Design review: an antibody Fv against E18

The target, E18: MDIVNKTVEKLQEELESCIQTLIKASVAANITQDIVVGNIVDRKLADLAKTHKLAVDYIEKVTGKNIDVVLAENTVLEAIEVE

The starting Fv: VH: QVQLQESGAELVRPGASVKLSCKASGYTLTDYDQNWVKQRPGQGLEWIGNIMTGKGSENYNQKFKDKATLTVDKSSNTAYIQLSSPTSEDSAVYYCTRLGLAADYWGQGTTLTVSA VL: DIQLTQSPALMSASPGEKVTMTCSASSSVLAMYWYQQKPRSSPKPWIYLATFRASGVPARFSGSGSGTSYSLTISSMEAEDAATYYCQQDGLSPVTFGGGTKLELK

In silico complex, binder last:
């Protein structure tokens, strides 16, 4: 394994850790009904998903939610029921 | 309201392929991963795999890769698991589930019995 | 694949007693969940993302941990808490469950 591959792996792990933290913050903001913090965090997650395939993969795996739906709703949280 | 309604209990002979169903209501099935979990009597939980047909993504637990086939019918909003060449080891309760961040939804479970 | 090891496999507690059970992962996990299951019932979501209680879960339950080490704590045992508890991880690897901790009322 060369230095370039080892560096890429470390950066990917760091990105995954950041996304995990943002997802947890989104959940916490929802529990406390903090719409402002929730929007800030969900916007950052959406921005990451627009530029990083790894972010898309990780968000979809952790949330179980299609990334197109996440981006359309601008939230990683489960959809609010629409009747 | 989100609901997952599983098909009724099945009794099959060894080797006879079987297909279990899970109808989703209250959401569009293809917007979320649809998961299947196995539990043998008195045993723990085993994840079989998931499918999100809107993305063409299928992920299987390696243990079940040659046993289970997961499919979704978009028009009926129904997920299926097909078990090939069942043996007594496949006798279990099979749950369909939408595993989410804050809200999980589980079907009631389908009991499969593979007779000798 | 990430192996989850729950300890102890079986434990007992008297009403009012503090209960702690653990879930150890073979490598660092991204999302940890806990389920409660009683006989003849489907698993119920209990704790999500290691620390958040699912809807309807009493405040006496708490989750903690990160990386490879996680725990579920009941601050004061009640009879209705007797059940089997499973941990589950989710991430880039396949979903896996722990073997369960059976909690009995002493």
């Amino acid at each position: 394994m060369d230095i370039v591959n080892k560096t890429v792996e470390k950066l990917q792990e760091e990105l995954e850790s950041c996304i995990q933290t943002l997802i947890k913050a989104s959940v916490a903001a929802n529990i406390t009904q903090d719409i402002v913090v929730g929007n800030i965090v969900d916007r950052k997650l959406a921005d990451l998903a627009k530029t990083h395939k790894l972010a898309v993969d990780y968000i979809e795996k952790v949330t179980g939610k299609n990334i197109d739906v996440v981006l359309a709703e601008n939230t990683v949280l489960e959809a609010i029921e629409v009747e | 309201q989100v609901q997952l309604q599983e098909s009724g209990a099945e009794l099959v002979r060894p080797g006879a392929s079987v297909k279990l169903s899970c109808k989703a209501s209250g959401y569009t099935l293809t917007d979320y991963d649809q998961n299947w979990v196995k539990q043998r009597p008195g045993q723990g939980l085993e994840w079989i795999g998931n499918i999100m047909t809107g993305k063409g993504s299928e992920n299987y637990n390696q243990k079940f890769k040659d046993k289970a086939t997961l499919t979704v019918d978009k028009s009926s909003n129904t997920a299926y698991i097909q078990l090939s060449s069942p043996t007594s080891e496949d006798s279990a309760v099979y749950y369909c589930t939408r595993l989410g961040l804050a809200a999980d939804y589980w079907g009631q479970g389908t009991t499969l019995t593979v007779s000798a | 694949d990430i192996q989850l090891t729950q300890s102890p496999a079986l434990m007992s507690a008297s009403p009012g007693e503090k209960v702690t059970m653990t879930c150890s992962a073979s490598s660092s996990v991204l999302a940890m969940y806990w389920y409660q299951q009683k006989p003849r019932s489907s698993p119920k979501p209990w704790i999500y993302l290691a620390t958040f209680r699912a809807s309807g879960v009493p405040a006496r339950f708490s989750g903690s941990g990160s990386g490879t080490s996680y725990s579920l704590t009941i601050s004061s045992m009640e009879a209705e808490d007797a059940a089997t508890y499973y941990c589950q991880q989710d991430g880039l690897s396949p979903v896996t469950f722990g073997g369960g901790t059976k909690l009995e009322l002493k």

The site is largely helical, with a loop at target Gly64 to Asn66 that the first two heavy CDRs engage. Heavy Leu101 lies among target Ile23, Val27, Val62 and Val76, while the light chain covers helical surface around target Gln20, Val27 and Tyr58. Numbering is sequential along each chain, and binder residues are marked heavy or light.

All structures and outcomes here are computed predictions, and real binding may differ. Each mutant is built on the parent, the best design at that point.

1. Heavy D33F likely makes the Fv a tighter binder than its parent. Heavy Phe33 keeps the backbone hydrogen bond to target Gly64 and adds packing against target Glu60. Replacing a carboxylate near that glutamate with a neutral ring probably eases repulsion and buries more surface. This mutant becomes the parent.

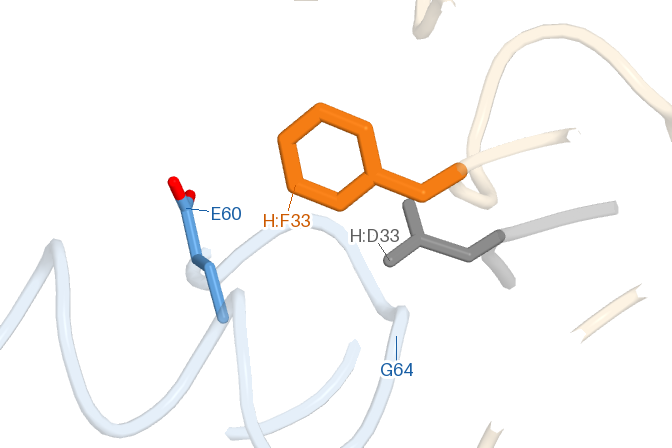
Heavy D33F beside target Glu60 and Gly64, with the old side chain gray, the new one orange and target residues blue. These views use one predicted model apiece and draw its polar contacts as dashes; the description keeps to bonds found in a majority of the models.

2. Judged against the parent, the heavy G100S mutant's predicted hold is looser. Heavy Gly100 only grazes target Val62 and Thr63, and the serine version cannot be placed reliably. CDR-H3 may need glycine's small size or backbone freedom here.

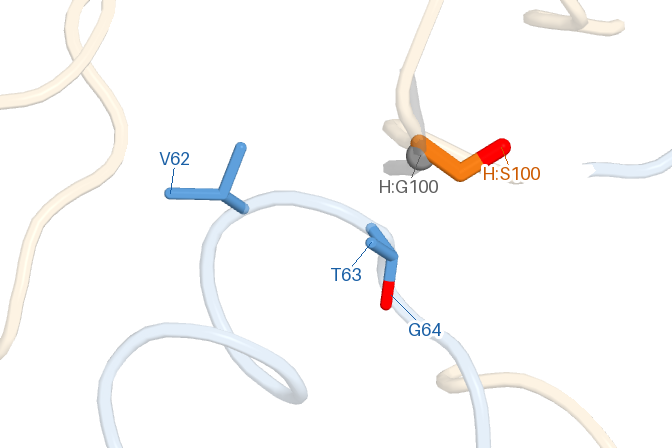
Heavy G100S with target Val62, Thr63 and Gly64.

3. Modelling places heavy R98N/A103I far below the parent. Neither original residue contacts the target steadily in the parent, and the mutant has no dependable pose, so contacts do not explain the drop. Either edit might distort the base of CDR-H3.

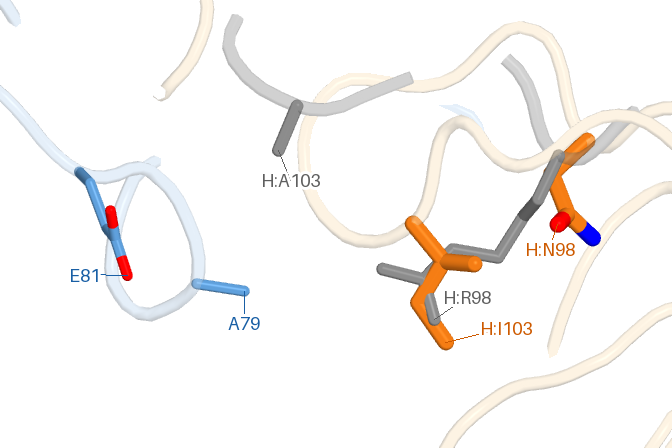
Heavy R98N/A103I with target Ala79 and Glu81.

4. Heavy L99Q likely makes a much looser binder than the parent. Heavy Leu99 only brushes target Thr63 and Gly64, yet with glutamine the complex is no longer predicted with confidence. The leucine may support the shape of CDR-H3 in a way a polar amide cannot.

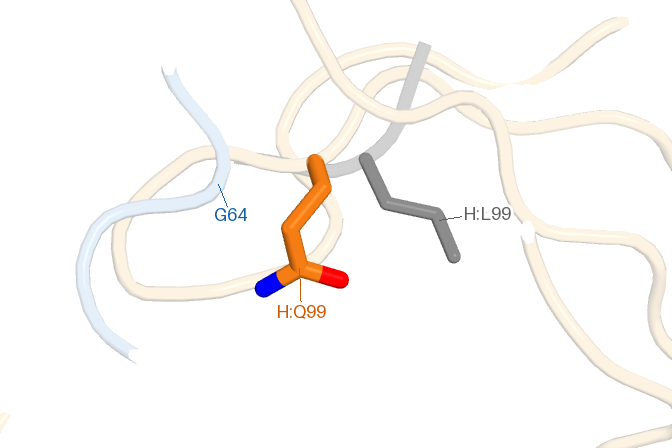
Heavy L99Q beside target Gly64.

5. The light Y33I/G91F mutant's hold is predicted to be looser than the parent's. Light Phe91 trades a backbone hydrogen bond to target Lys61 for packing on target Gln20 and Tyr58, and light Ile33 loses a faint contact with target Val62. The pose shifts, and despite gains elsewhere, heavy Leu101 leaves target Ile23 and Thr63. That displacement may outweigh the new packing.

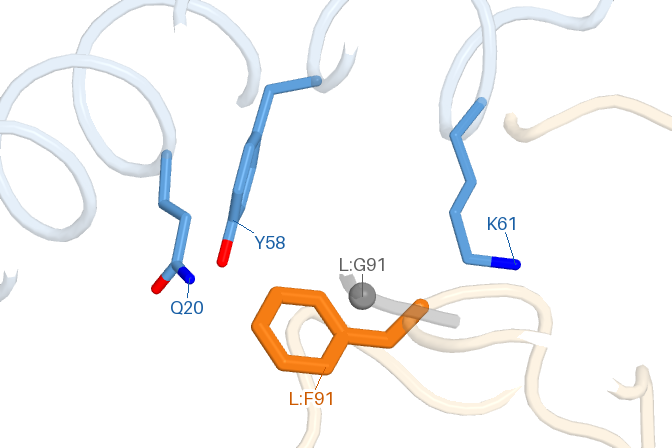
Light G91F with target Gln20, Tyr58 and Lys61.

6. The prediction puts heavy G54Y below the parent. Where glycine skims target Asn66, tyrosine rests on target Asn66 and Asp68, and heavy Tyr32 gains a hydrogen bond to target Glu78. These added contacts do not explain the decline; the CDR-H2 turn may prefer glycine.

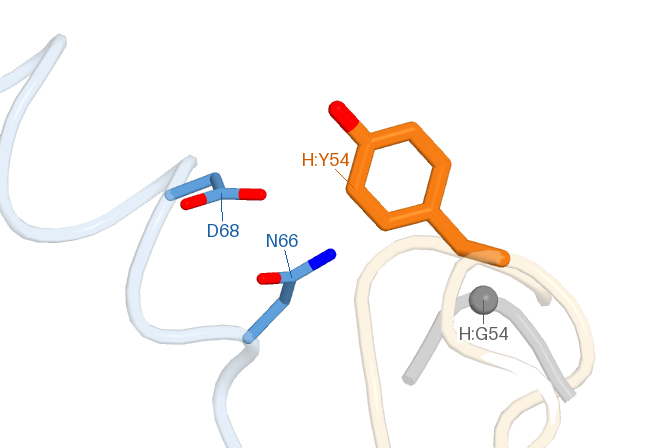
Heavy G54Y with target Asn66 and Asp68.

7. Heavy Y32A/light D90H likely loosens binding greatly relative to the parent. The edits remove the heavy Tyr32 ring that lies against target Lys65 and the light Asp90 charge that pairs with target Lys61. No trustworthy pose emerges, and the two effects cannot be separated here.

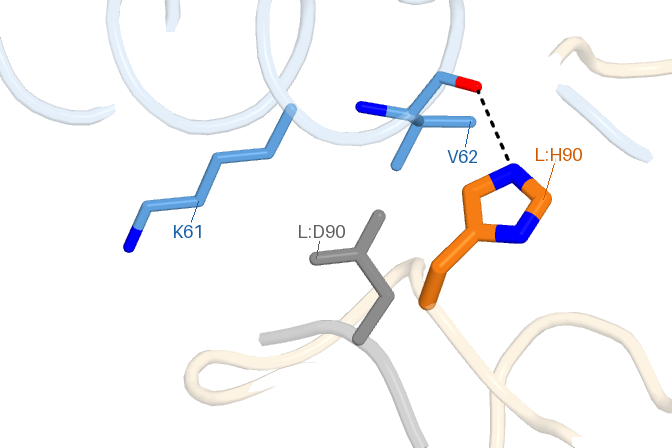
Light D90H with target Lys61 and Val62.

8. Against the parent, the heavy K55Q mutant's modelled hold is neither firmer nor looser. Glutamine gives up the salt bridge and packing with target Glu60, and heavy Met52 slips off target Lys65. The bridge seems to add little, as is common for charge pairs open to water. The parent keeps its lysine.

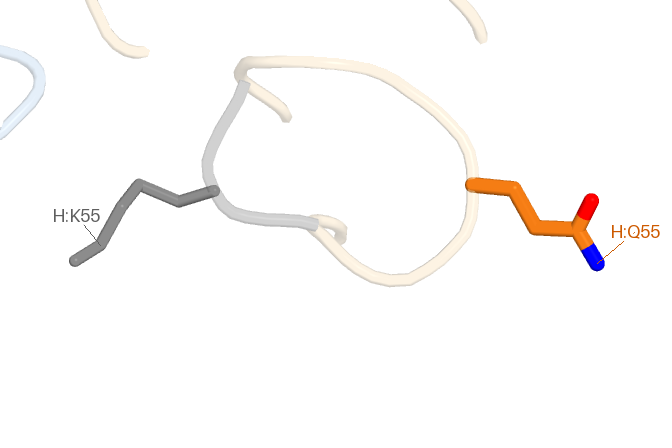
Heavy K55Q, with the old binder laid onto the new pose and no target residue near enough to draw.

9. Modelling ranks light F52N far below the parent. Light Phe52 lies across target Lys24, Val27 and Ile31, a mostly nonpolar helix face. A small polar asparagine would plausibly cover it poorly, though the mutant's placement is too uncertain to show this.

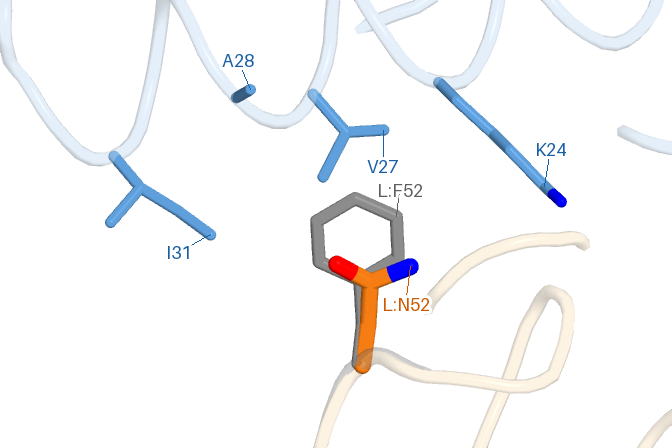
Light F52N laid onto the parent's pose, with target Lys24, Val27, Ala28 and Ile31.

10. Light Y48W/G91E likely gives a far looser binder than the parent. In the parent, light Tyr48 touches target Val27 and the light Gly91 backbone hydrogen-bonds to target Lys61. The mutant finds no convincing pose; added bulk at either position, or the new charge, could be responsible.

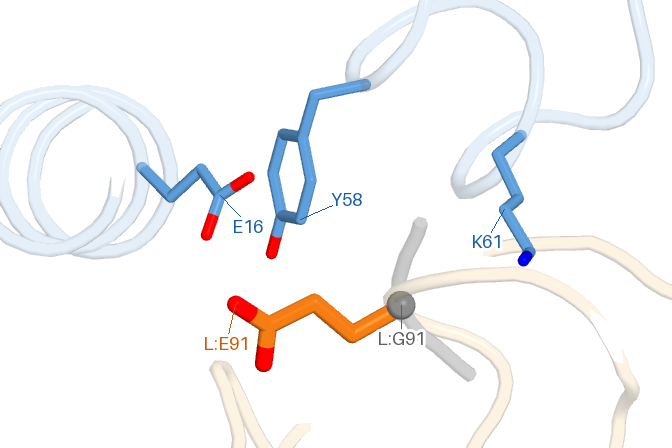
Light G91E laid onto the parent's pose, with target Glu16, Tyr58 and Lys61.

11. The light D90Y mutant's expected hold is about as firm as the parent's. Tyrosine exchanges the salt bridge to target Lys61 for packing on target Val62, and light Gly91 and Ser93 lose their backbone hydrogen bonds to that lysine. Nonpolar contact may offset the polar losses. The edit is not carried forward.

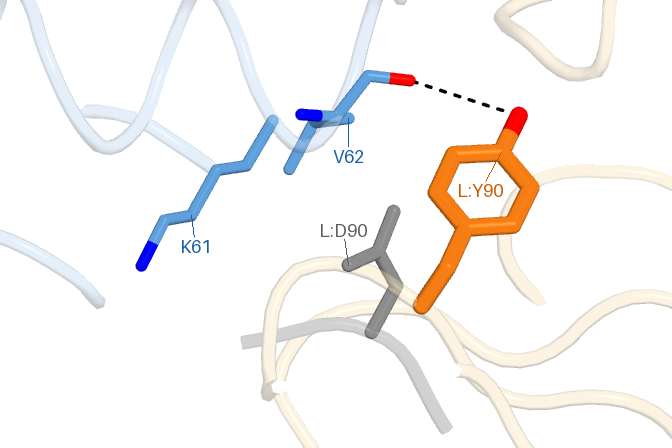
Light D90Y with target Lys61 and Val62.

12. The prediction sets heavy L101E/light S55G far below the parent. Heavy Leu101 nestles against target Ile23, Val62 and Thr63, whereas light Ser55 has no stable contact. Putting a charge into that greasy patch is the likelier cause, but the edits come together and the mutant's pose is unresolved.

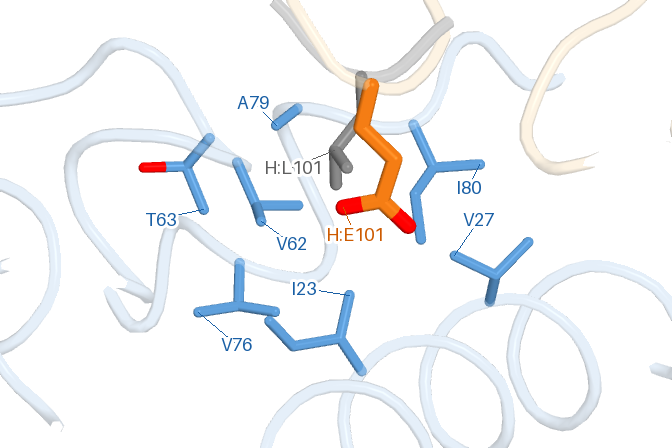
Heavy L101E among target Ile23, Val27, Val62, Thr63 and Val76.

13. Heavy Y32G/K55I likely makes binding much looser than the parent's. It removes the ring against target Lys65 and the charge paired with target Glu60, leaving no reliable pose. Since heavy K55Q is tolerated, suspicion falls on losing heavy Tyr32, although isoleucine may carry its own cost.

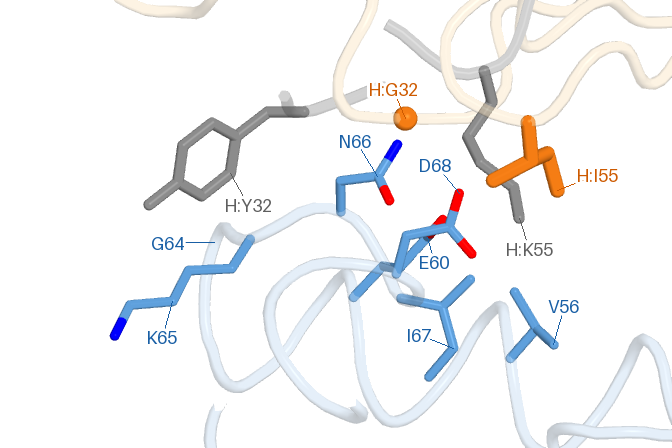
Heavy Y32G/K55I with target Glu60, Gly64, Lys65 and Asn66.

14. Judged against the parent, the heavy G100I/light S93D mutant's computed hold is far looser. Heavy Gly100 sits just at target Val62 and Thr63, and the light Ser93 backbone bonds to target Lys61. The mutant cannot be placed with confidence. Crowding by isoleucine would fit the heavy G100S result, but the aspartate may contribute.

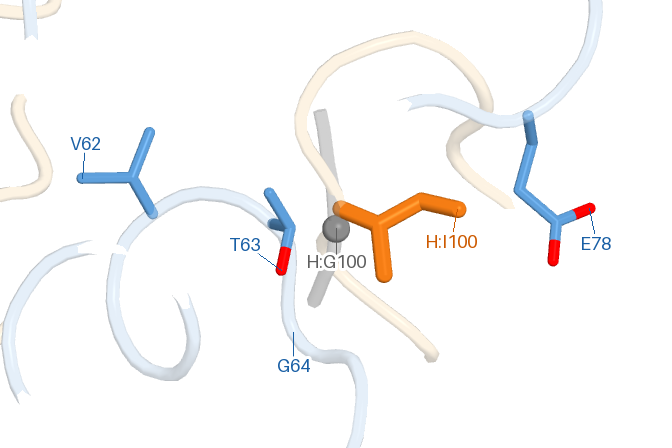
Heavy G100I with target Val62, Thr63, Gly64 and Glu78.

15. Modelling places light L30S/A31F above the parent. Light Ala31 hardly reaches target Gln20, but phenylalanine packs against target Gln20, Ile23, Tyr58 and Val62. Light Ser30 drops the leucine's contacts with target Glu16 and Gln20 and hydrogen-bonds to target Tyr58. The ring appears to fill a nonpolar hollow, perhaps given room by its smaller neighbour. Both edits enter the parent.

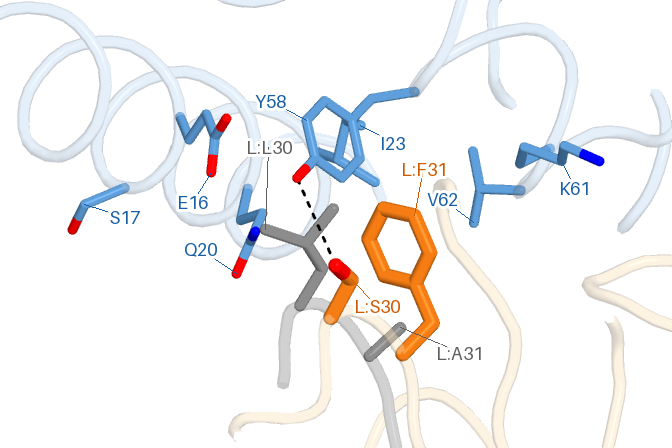
Light L30S/A31F with target Glu16, Gln20, Ile23, Tyr58 and Val62.

16. Light F52N/S93Y likely makes a tighter binder than the parent. Light Asn52 keeps only target Ile31 of the phenylalanine's contacts, while light Tyr93 lies against target Lys61, which the serine no longer steadily reaches in this parent. Heavy Leu101 leaves target Val62 for Val76 and Glu78, and heavy Thr30 gains a backbone hydrogen bond to target Asn66. Light F52N alone fares much worse in mutant 9, so the tyrosine, the changed parent or both may compensate. Both edits are carried forward.

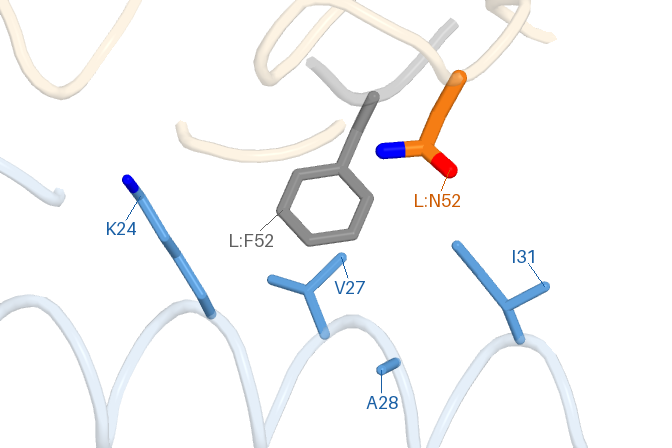
Light F52N with target Lys24, Val27, Ala28 and Ile31.

17. Against this parent, the heavy L99Q mutant's predicted hold is far looser. Glutamine packs on target Gly64, which leucine only brushes, and contacts appear elsewhere with target Ile80 and Val82. However, heavy Leu101 comes away from target Ile23 and Val76, suggesting that heavy Leu99 helps seat it.

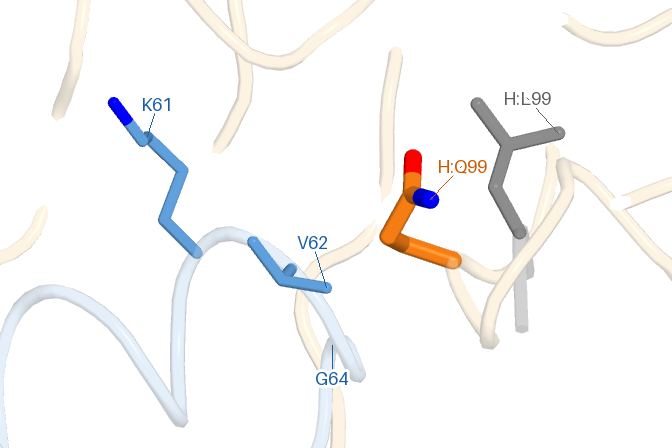
Heavy L99Q with target Lys61, Val62 and Gly64.

18. The prediction puts heavy G56D/L99Q far below the parent. Heavy position 56 makes no lasting target contact with either residue. Heavy Gln99 meets target Gly64, the pose shifts, and heavy Leu101 again loses target Ile23 and Val76. Mutant 17 suggests that the glutamine is enough to cause the drop.

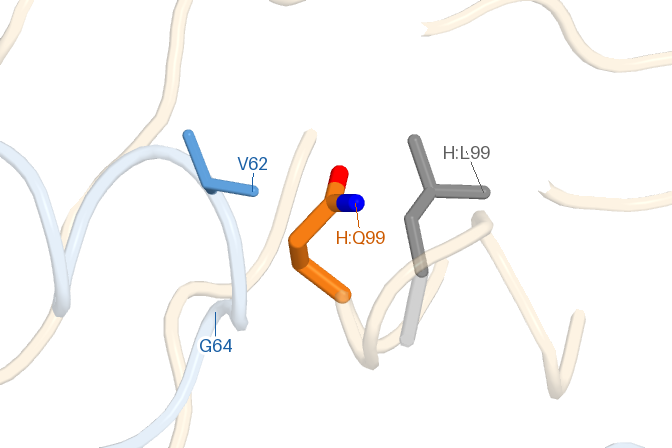
Heavy L99Q with target Val62 and Gly64.

The best design overall is mutant 16, carrying heavy D33F and light L30S/A31F/F52N/S93Y. It is predicted to bind far better than the start, with moderate confidence in its interface.

Its sequence: VH: QVQLQESGAELVRPGASVKLSCKASGYTLTDYFQNWVKQRPGQGLEWIGNIMTGKGSENYNQKFKDKATLTVDKSSNTAYIQLSSPTSEDSAVYYCTRLGLAADYWGQGTTLTVSA VL: DIQLTQSPALMSASPGEKVTMTCSASSSVSFMYWYQQKPRSSPKPWIYLATNRASGVPARFSGSGSGTSYSLTISSMEAEDAATYYCQQDGLYPVTFGGGTKLELK

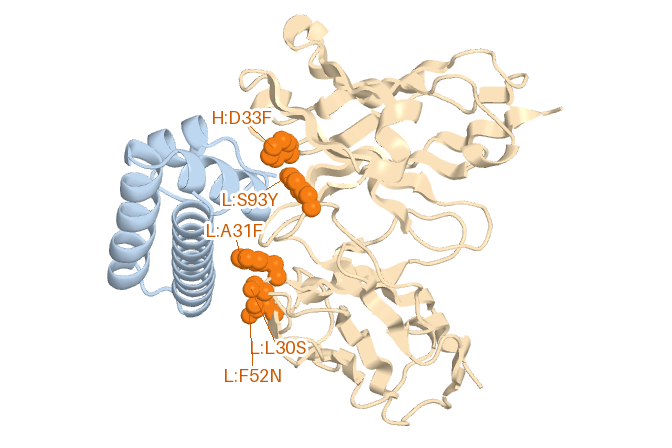
The final complex, with the target pale blue, the binder pale orange and side chains that differ from the start as orange spheres.

The predictions favor a binder that covers the nonpolar patch around target Ile23, Tyr58, Val62 and Val76, using leucine at heavy 101 and phenylalanine at light 31, paired with serine at light 30. Along target Glu60 to Asn66, they favor backbone hydrogen bonds from CDR-H1, with aromatic rings at heavy 33 and probably heavy 32. Tyrosine at light 93 appears to suit target Lys61, while asparagine at light 52 is supported only alongside the other light edits. The salt bridges from heavy 55 and light 90 each look replaceable.

The predictions argue against polar or charged replacements for heavy Leu99 and probably heavy Leu101, and against adding side chains at heavy Gly54 or Gly100. Edits at light Gly91 and the base of CDR-H3 also look risky, though they appear only in pairs. New contacts seem to be worth little when heavy Leu101 is pulled off target Ile23.